Shaping a minibinder for the sigma-24 subunit

A tyrosine at the end of a helix is the landmark of this site, offering a binder both a ring to lean against and a group to hydrogen-bond with. It belongs to an RNA polymerase sigma-24 subunit of the bacterial ECF subfamily, possibly just one domain of it. The starting binder is a 63-residue miniprotein with two helices. Every structure and every effect on binding described here is a computer prediction, with nothing measured.

Target sequence: MDSDLILRIKSGDQNAFRDLYNKYSSFIYTLSYRLSGSAEEAKDLVQEFFIKFYNNVDKFDINYPFIPWSKRVLTNLYIDKKRTKKEFTSFEDLTSEDDERSFDPIDGSLLPEEVIIRYENKEAVERALLKLPEIYRVAIVLFYQEELSIKEISNILSIDEGTVKMRISRGRKRLYKELSTYEL

Starting binder: MSKFEKQFDRFLRLVVEVSRYVARFKRAVAAGDDERAAELEAKVNATNRKLSKVRKKILNSPR

Predicted complex (target, then binder):
């Protein structure tokens, strides 16, 4: 279990750290990509996340759930990175293409027709999310995809619950507009 | 929330739910766990039918 891995990491076991990385790197990457909209930035966030975890593992409470902690830390790393880089707007971000094909193609020979149709909705929602302003995309990702409560999001983002609700409501309306124009 | 907003909220939740079942289905297939794969396929199909129904309601709703 994670507590055994974390105890071993605290004692300097690099194999235990590698095992934790392998267990969670796909989750961390997926959340990083959904927050940032960029494969390049997502890869950087994954590296920054695991470095931060490793450097602070001595203080990590082994009984505290790793996933909730990682969502908070990763989201704050992303927000802090954006504040630090606000004068630096990447040309990749402005001209981003759909060559971020870090999607998992469905093998149609093994899947029912209804599963294939469902992937079209997933892809449409993901494309539409990338077109939203950051403050709405972050709120929608945390609320729907990470299934965090309004209170949890409020704590993570350091904004009041009223503001979280407003961002989710406005984000939902913007997301529908994007979907209804091109995908629904 | 309005009736329309509730239906779109449900649409978004179902999209996430189906995506999770599909991911678990793919892992079960890769692991050769045919019984789990069949269970997960049934969940994918049932959830996708709910999604299709909600999508039709959204498309037929006044804006």
């Amino acid at each position: 279990m994670d507590s055994d891995l974390i105890l071993r990491i605290k004692s300097g076991d690099q194999n235990a750290f590698r095992d934790l990385y392998n267990k969670y790197s796909s989750f961390i990457y997926t959340l990083s990509y959904r927050l940032s909209g960029s494969a390049e930035e997502a890869k950087d966030l994954v590296q920054e996340f695991f470095i931060k975890f490793y450097n602070n593992v001595d203080k990590f409470d082994i009984n505290y759930p790793f996933i909730p902690w990682s969502k908070r830390v990763l989201t704050n790393l992303y927000i802090d990175k954006k504040r630090t880089k606000k004068e630096f707007t990447s040309f990749e971000d402005l001209t981003s293409e759909d060559d971020e094909r870090s999607f998992d193609p469905i093998d149609g020979s093994l899947l029912p027709e209804e599963v294939i149709i469902r992937y079209e909705n997933k892809e449409a929602v993901e494309r539409a999310l990338l077109k939203l302003p950051e403050i709405y995309r972050v709120a929608i990702v945390l609320f729907y995809q990470e299934e965090l409560s309004i209170k949890e999001i409020s704590n993570i983002l350091s904004i009041d619950e009223g503001t979280v609700k407003m961002r989710i409501s406005r984000g939902r309306k913007r997301l529908y507009k994007e979907l209804s124009t091109y995908e629904l | 929330m309005s009736k329309f907003e509730k239906q779109f909220d449900r649409f978004l939740r179902l999209v996430v739910e189906v995506s999770r079942y599909v991911a678990r289905f793919k892992r079960a297939v890769a692991a050769g766990d045919d019984e789990r794969a069949a269970e997960l396929e049934a969940k994918v199909n049932a959830t996708n039918r709910k999604l299709s129904k909600v999508r039709k309601k959204i498309l037929n709703s006044p804006r």

The landmark is the target's Y144. In the starting model, the binder's first helix brings D9, L12 and R13 against it, while F8 settles among the target's R172, L175, Y176 and L179. The second helix reaches the target's N121 and L184. Each variant is built on the current lead, initially this starting design, and compared with it. Replacements are always in the binder.

1. On this prediction, F8E+L12S+V15L+F25Y would make binding far weaker. The model cannot place the variant reliably, so only the old contacts offer clues. F8 lies against the target's L175, Y176 and L179, and L12 against its V125, Y144 and L175. Putting a charge and a small polar group into that oily patch is a likely cause, though the effect cannot be separated from those of V15L and F25Y. The starting design stays.

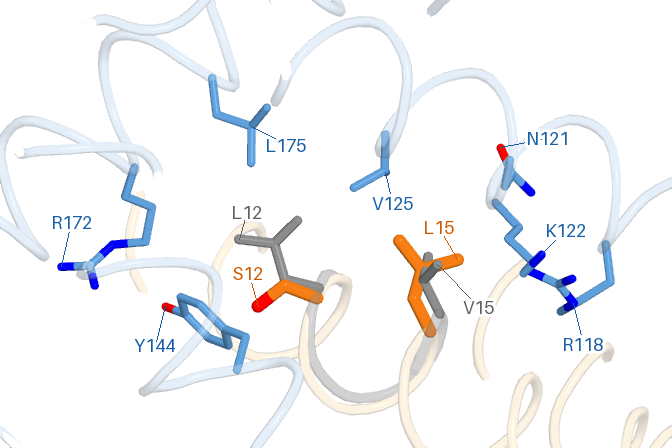
V15L and L12S, overlaid on the earlier pose near target K122, V125, Y144 and L175, with old side chains gray, new ones orange and target residues blue. Each close-up shows one of several predicted models, with close polar atoms joined by dashes; the text counts only contacts that most of the models share.

2. It is through V16T that the binder is next modified, and its predicted affinity rises. In the first helix, V16 simply rests against the target's Q145. Threonine keeps that contact, reaches E147 and forms a hydrogen bond to the backbone of Y144. It is nearly the same shape as valine, so the gain probably comes from adding a hydroxyl beside a polar partner without adding bulk. This variant becomes the current lead.

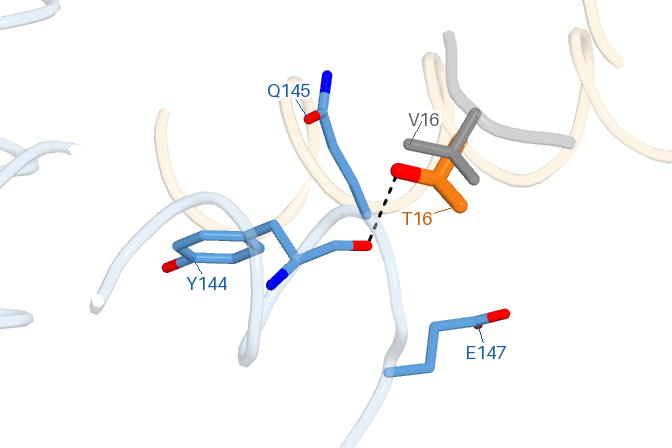
V16T beside target Y144, Q145 and E147.

3. If F4I+F8M+D9L+R55M is tested, it is expected to come out far behind the current lead. No trustworthy bound structure emerges. In the lead, D9 hydrogen-bonds to the target's Y144, and R55, in the second helix, to N121 and the backbone of E183. Leucine and methionine cannot stand in for those bonds. The variant also removes the rings of F4 and F8 from beside the target's Y176, leaving several possible culprits. None of it is kept.

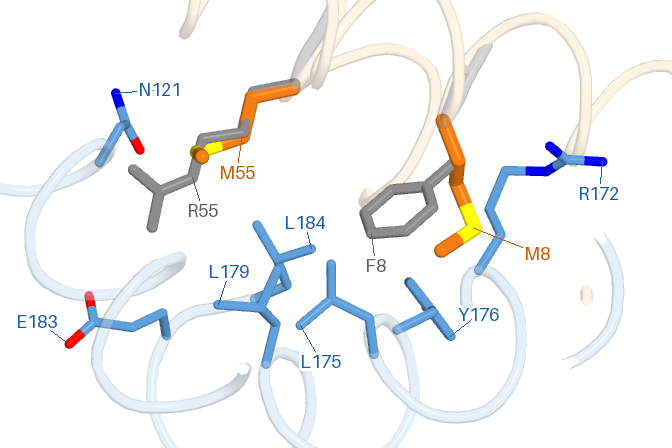
F8M and R55M, overlaid on the earlier pose near target N121, L175, Y176, E183 and L184.

4. With V15L+F25Y+R63W, the modelled binder grips the target less well. V15 touches the target's K122 and V125, but the larger leucine keeps only V125. Y25 gives up the contact F25 has with P112. In the binder's tail, W63 keeps the target's Y176 and adds K173, yet elsewhere L12 loses the target's R172, and V22 and K26 lose its Y119. A slight shift of the first helix could explain these scattered losses. The lead is unchanged.

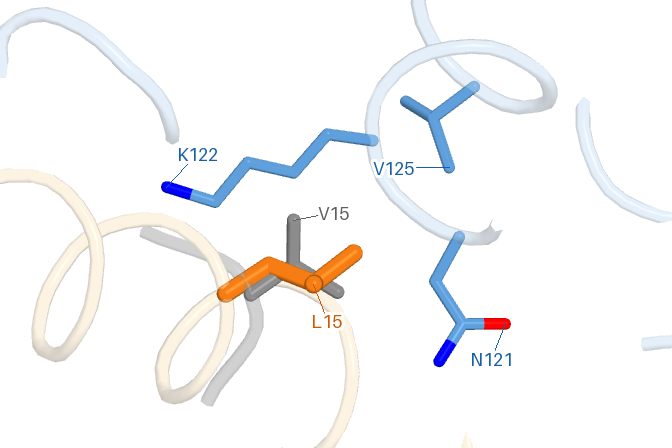
V15L beside target N121, K122 and V125.

5. The modelled interface after F4L+V22A+R55K is plausibly more stable. L4 takes over from F4 against the target's Y176, and K55 preserves the hydrogen bond to N121, though not the contacts with E183 and L184. A22 no longer reaches the target's Y119, while L12 loses R172 and V15 loses V125. Since the visible changes are mostly losses, the contacts do not explain the improvement. All three replacements pass into the new lead.

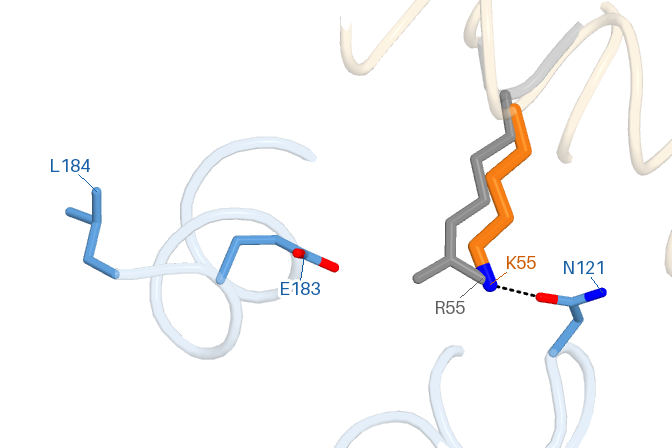
R55K beside target N121, E183 and L184.

6. On this prediction, D9G would weaken binding. D9 rests against the target's Y144 and hydrogen-bonds to it, whereas glycine only grazes Y144 and R172. The binder's R13 also loses the target's F143, although V15 regains V125. This single replacement is good evidence that the aspartate matters, probably through its hydrogen bond, though glycine may also loosen the helix. D9 stays.

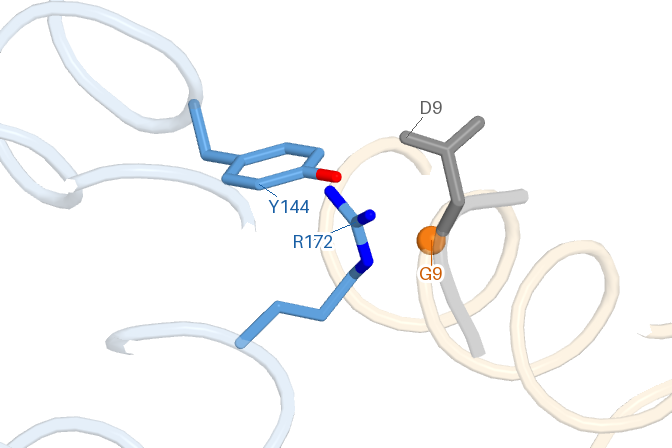
D9G beside target Y144 and R172.

7. The binder next receives M1A+D9L+F11H, and its predicted affinity falls sharply. The model finds no dependable way to dock it. M1, at the binder's tip, only brushes the target's R172, so the other two replacements are likelier causes. Leucine cannot make the hydrogen bond from D9 to the target's Y144, and histidine puts a smaller, more polar ring where F11 covers N121 and V125. The variant is dropped.

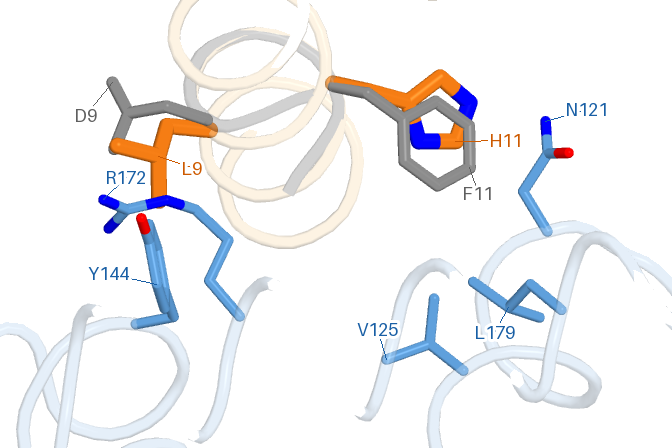
F11H and D9L, overlaid on the earlier pose near target N121, V125 and Y144.

8. If E5N+F8L+F11H+R20A is tested, it is expected to land well behind the current lead. Again the bound arrangement is too uncertain to read. E5 has only glancing contact with the target's R172 and K173, but R20 forms a salt bridge with E147 that alanine cannot. Both F8 and F11 are replaced as well, which may thin the nonpolar middle of the interface. The blame cannot be divided, and the lead stands.

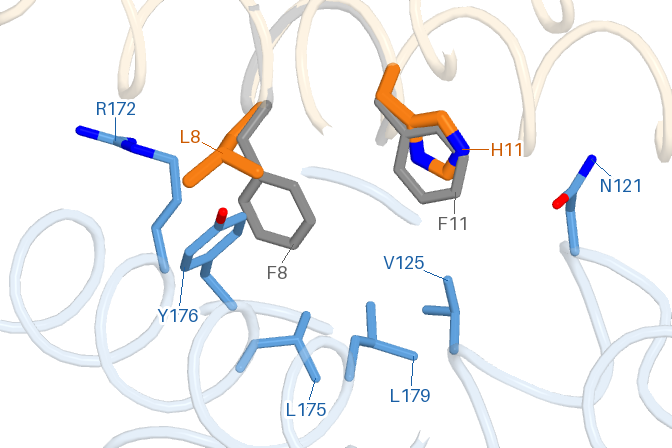
F8L and F11H, overlaid on the earlier pose near target N121, V125, L175, Y176 and L179.

9. With L4D+R20F+L51Y, the binder's predicted grip is much worse. There is no credible complex to inspect. Aspartate brings a charge to where L4 meets the target's Y176 ring, and phenylalanine removes the positive partner of the target's E147. In the second helix, tyrosine adds bulk where L51 touches N121. Any of these could contribute, and none is carried forward.

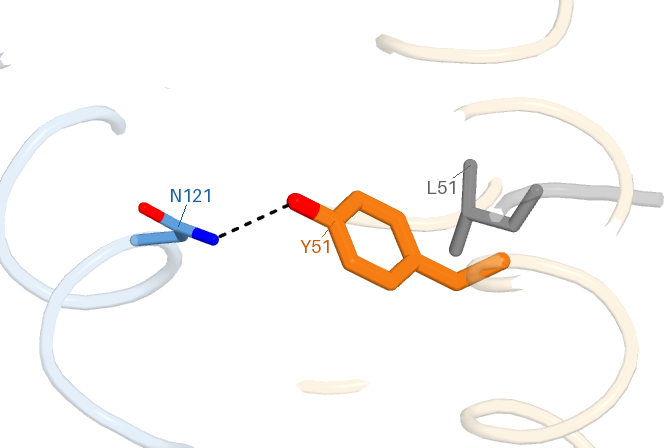
L51Y beside target N121.

10. The modelled interface after L51Y alone is plausibly less stable. That is despite added contacts: L51 only touches the target's N121, while tyrosine also hydrogen-bonds to it and reaches R118. The ring may fit awkwardly, but the contacts do not show why it fares worse. The setback is milder than in variant 9, suggesting that L4D, R20F or both add harm there. L51 is retained.

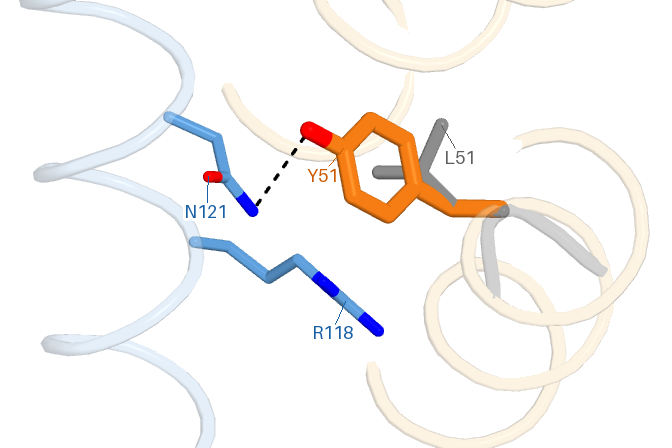
L51Y beside target R118 and N121, with the old binder overlaid on the new pose.

11. On this prediction, F8W+T16W+R63N would make binding much weaker. W8 keeps the target's Y176 and L179 but loses R172 and L175. W16 reaches V125 and L129 and hydrogen-bonds to Q145, at the cost of the threonine's bond to the Y144 backbone and its contact with E147. N63 loses a faint touch on Y176, and L51 leaves the target's N121. The tryptophans may be too large to let the helix seat as before. The lead holds.

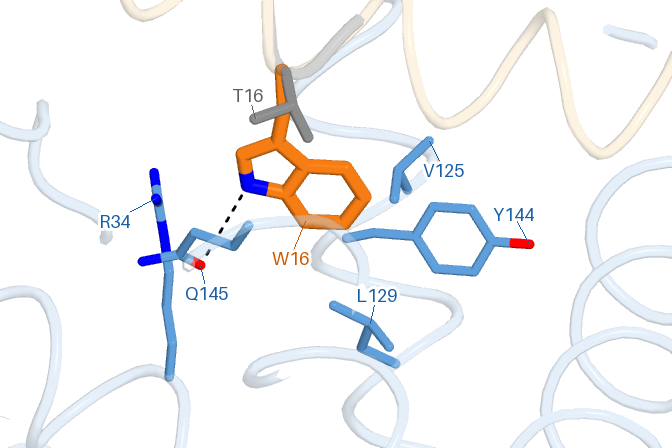
T16W near target V125, L129, Y144 and Q145, with the old binder overlaid on the new pose.

12. Through E5D+R20K+F25Y+K26H, the binder's predicted affinity goes up. Where E5 only skims the target's R172, D5 forms a salt bridge with it, and K20 preserves the bridge to E147. F25 and K26 have no lasting target contact in the lead, but Y25 now rests against the target's I117 and H26 brushes it. L12 recovers R172 and V15 recovers V125, while L51 loses N121. Firmer contact at both ends of the first helix may be the reason, though no replacement can take sole credit. F25Y also appears in the weaker variants 1 and 4, so its company seems to matter. All four join the current lead.

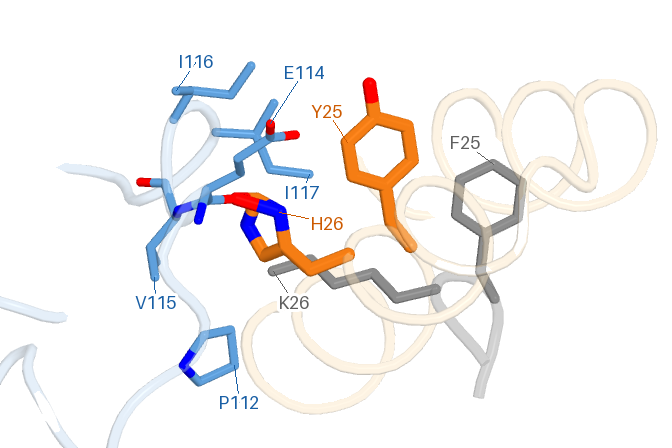
K26H and F25Y beside the target stretch from P112 to I117.

13. If N48F is tested, it is expected to trail the current lead. N48, in the second helix, makes no consistent target contact in the lead. Phenylalanine reaches the target's E114, I117 and R118, and L51 regains N121. These additions do not explain the decline, although a nonpolar ring may be a poor neighbour for the charged E114 and R118. N48 stays.

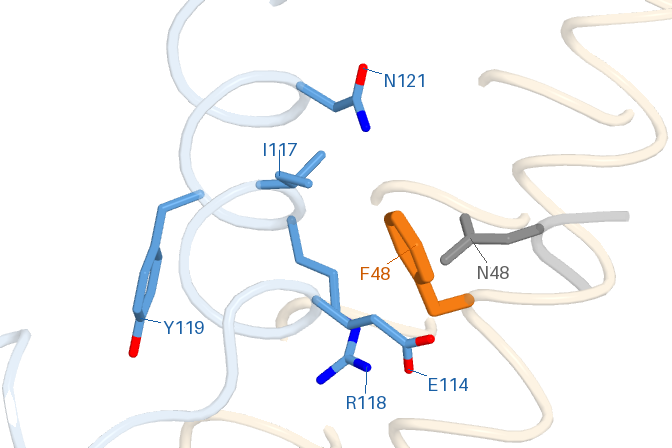
N48F beside target E114, I117 and R118.

14. With D5E+Q7E+F11Y+A22V, the modelled binder holds the target about as well as before. E5 keeps the salt bridge to the target's R172, so that bridge does not require aspartate. Position 7 stays clear of the target either way. Y11 retains N121 and V125 and adds a hydrogen bond to N121, while V22 reaches R118 and Y119. The binder's Y25 and H26 gain contacts, but L12 loses R172. The replacements may be individually neutral or may cancel out, and the lead is kept.

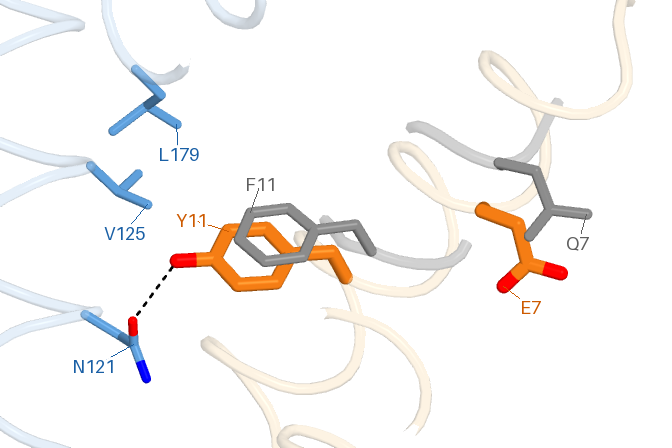
F11Y and Q7E near target N121, V125 and L179.

15. The predicted interface after D9Q+L12W+H26F is far less stable. The model cannot settle on a placement. L12 nestles among the target's V125, Y144, R172 and L175, where tryptophan plausibly lacks room. Glutamine changes the reach and charge of the group that D9 presents to Y144. H26 only grazes I117, making its replacement a less obvious cause. The variant is not adopted.

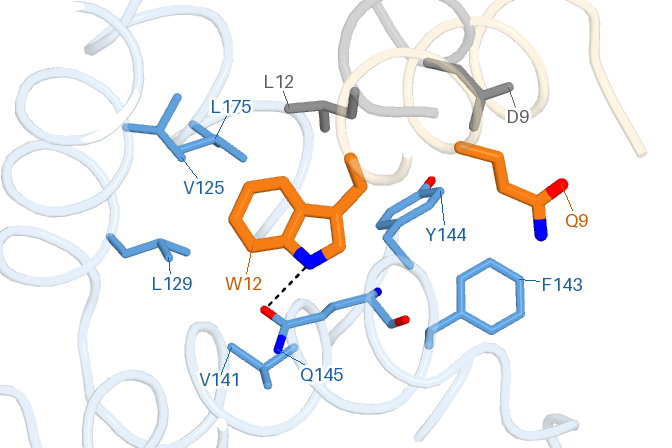
L12W and D9Q near target V125, F143, Y144, Q145 and L175.

The best design overall is variant 12, which carries F4L+E5D+V16T+R20K+V22A+F25Y+K26H+R55K. It is predicted to bind far better than the starting design, and its interface is modelled with confidence.

Final binder: MSKLDKQFDRFLRLVTEVSKYAARYHRAVAAGDDERAAELEAKVNATNRKLSKVKKKILNSPR

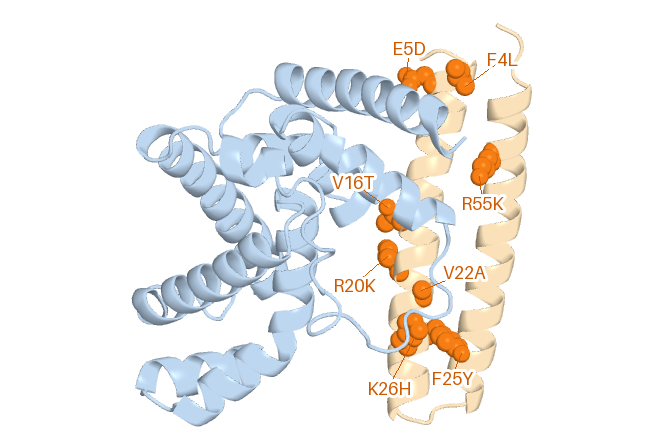
The whole final complex, with the target pale blue, the binder pale orange and side chains that differ from the start as orange spheres.

The predictions favor a first helix with a snug nonpolar core: F8 against the target's L175, Y176 and L179, L12 between V125 and Y144, and a phenylalanine or possibly tyrosine at binder position 11 over N121 and V125. L4 and V15 flank it. Every variant that alters F8 or L12 fares much worse, though always with other replacements present.

Around that core, the models favor well-placed polar groups. The clearest cases are the binder's D9 and T16, both hydrogen-bonding to the target's Y144. The better designs also offer an acid at position 5 for the target's R172, a base at 20 for E147 and a donor such as K55 for N121, with Y25 resting against I117. The predictions argue against stripping out these polar partners, putting charge in the core or forcing in large rings. At binder positions 48 and 51, an aromatic side chain adds contacts and still lowers predicted affinity.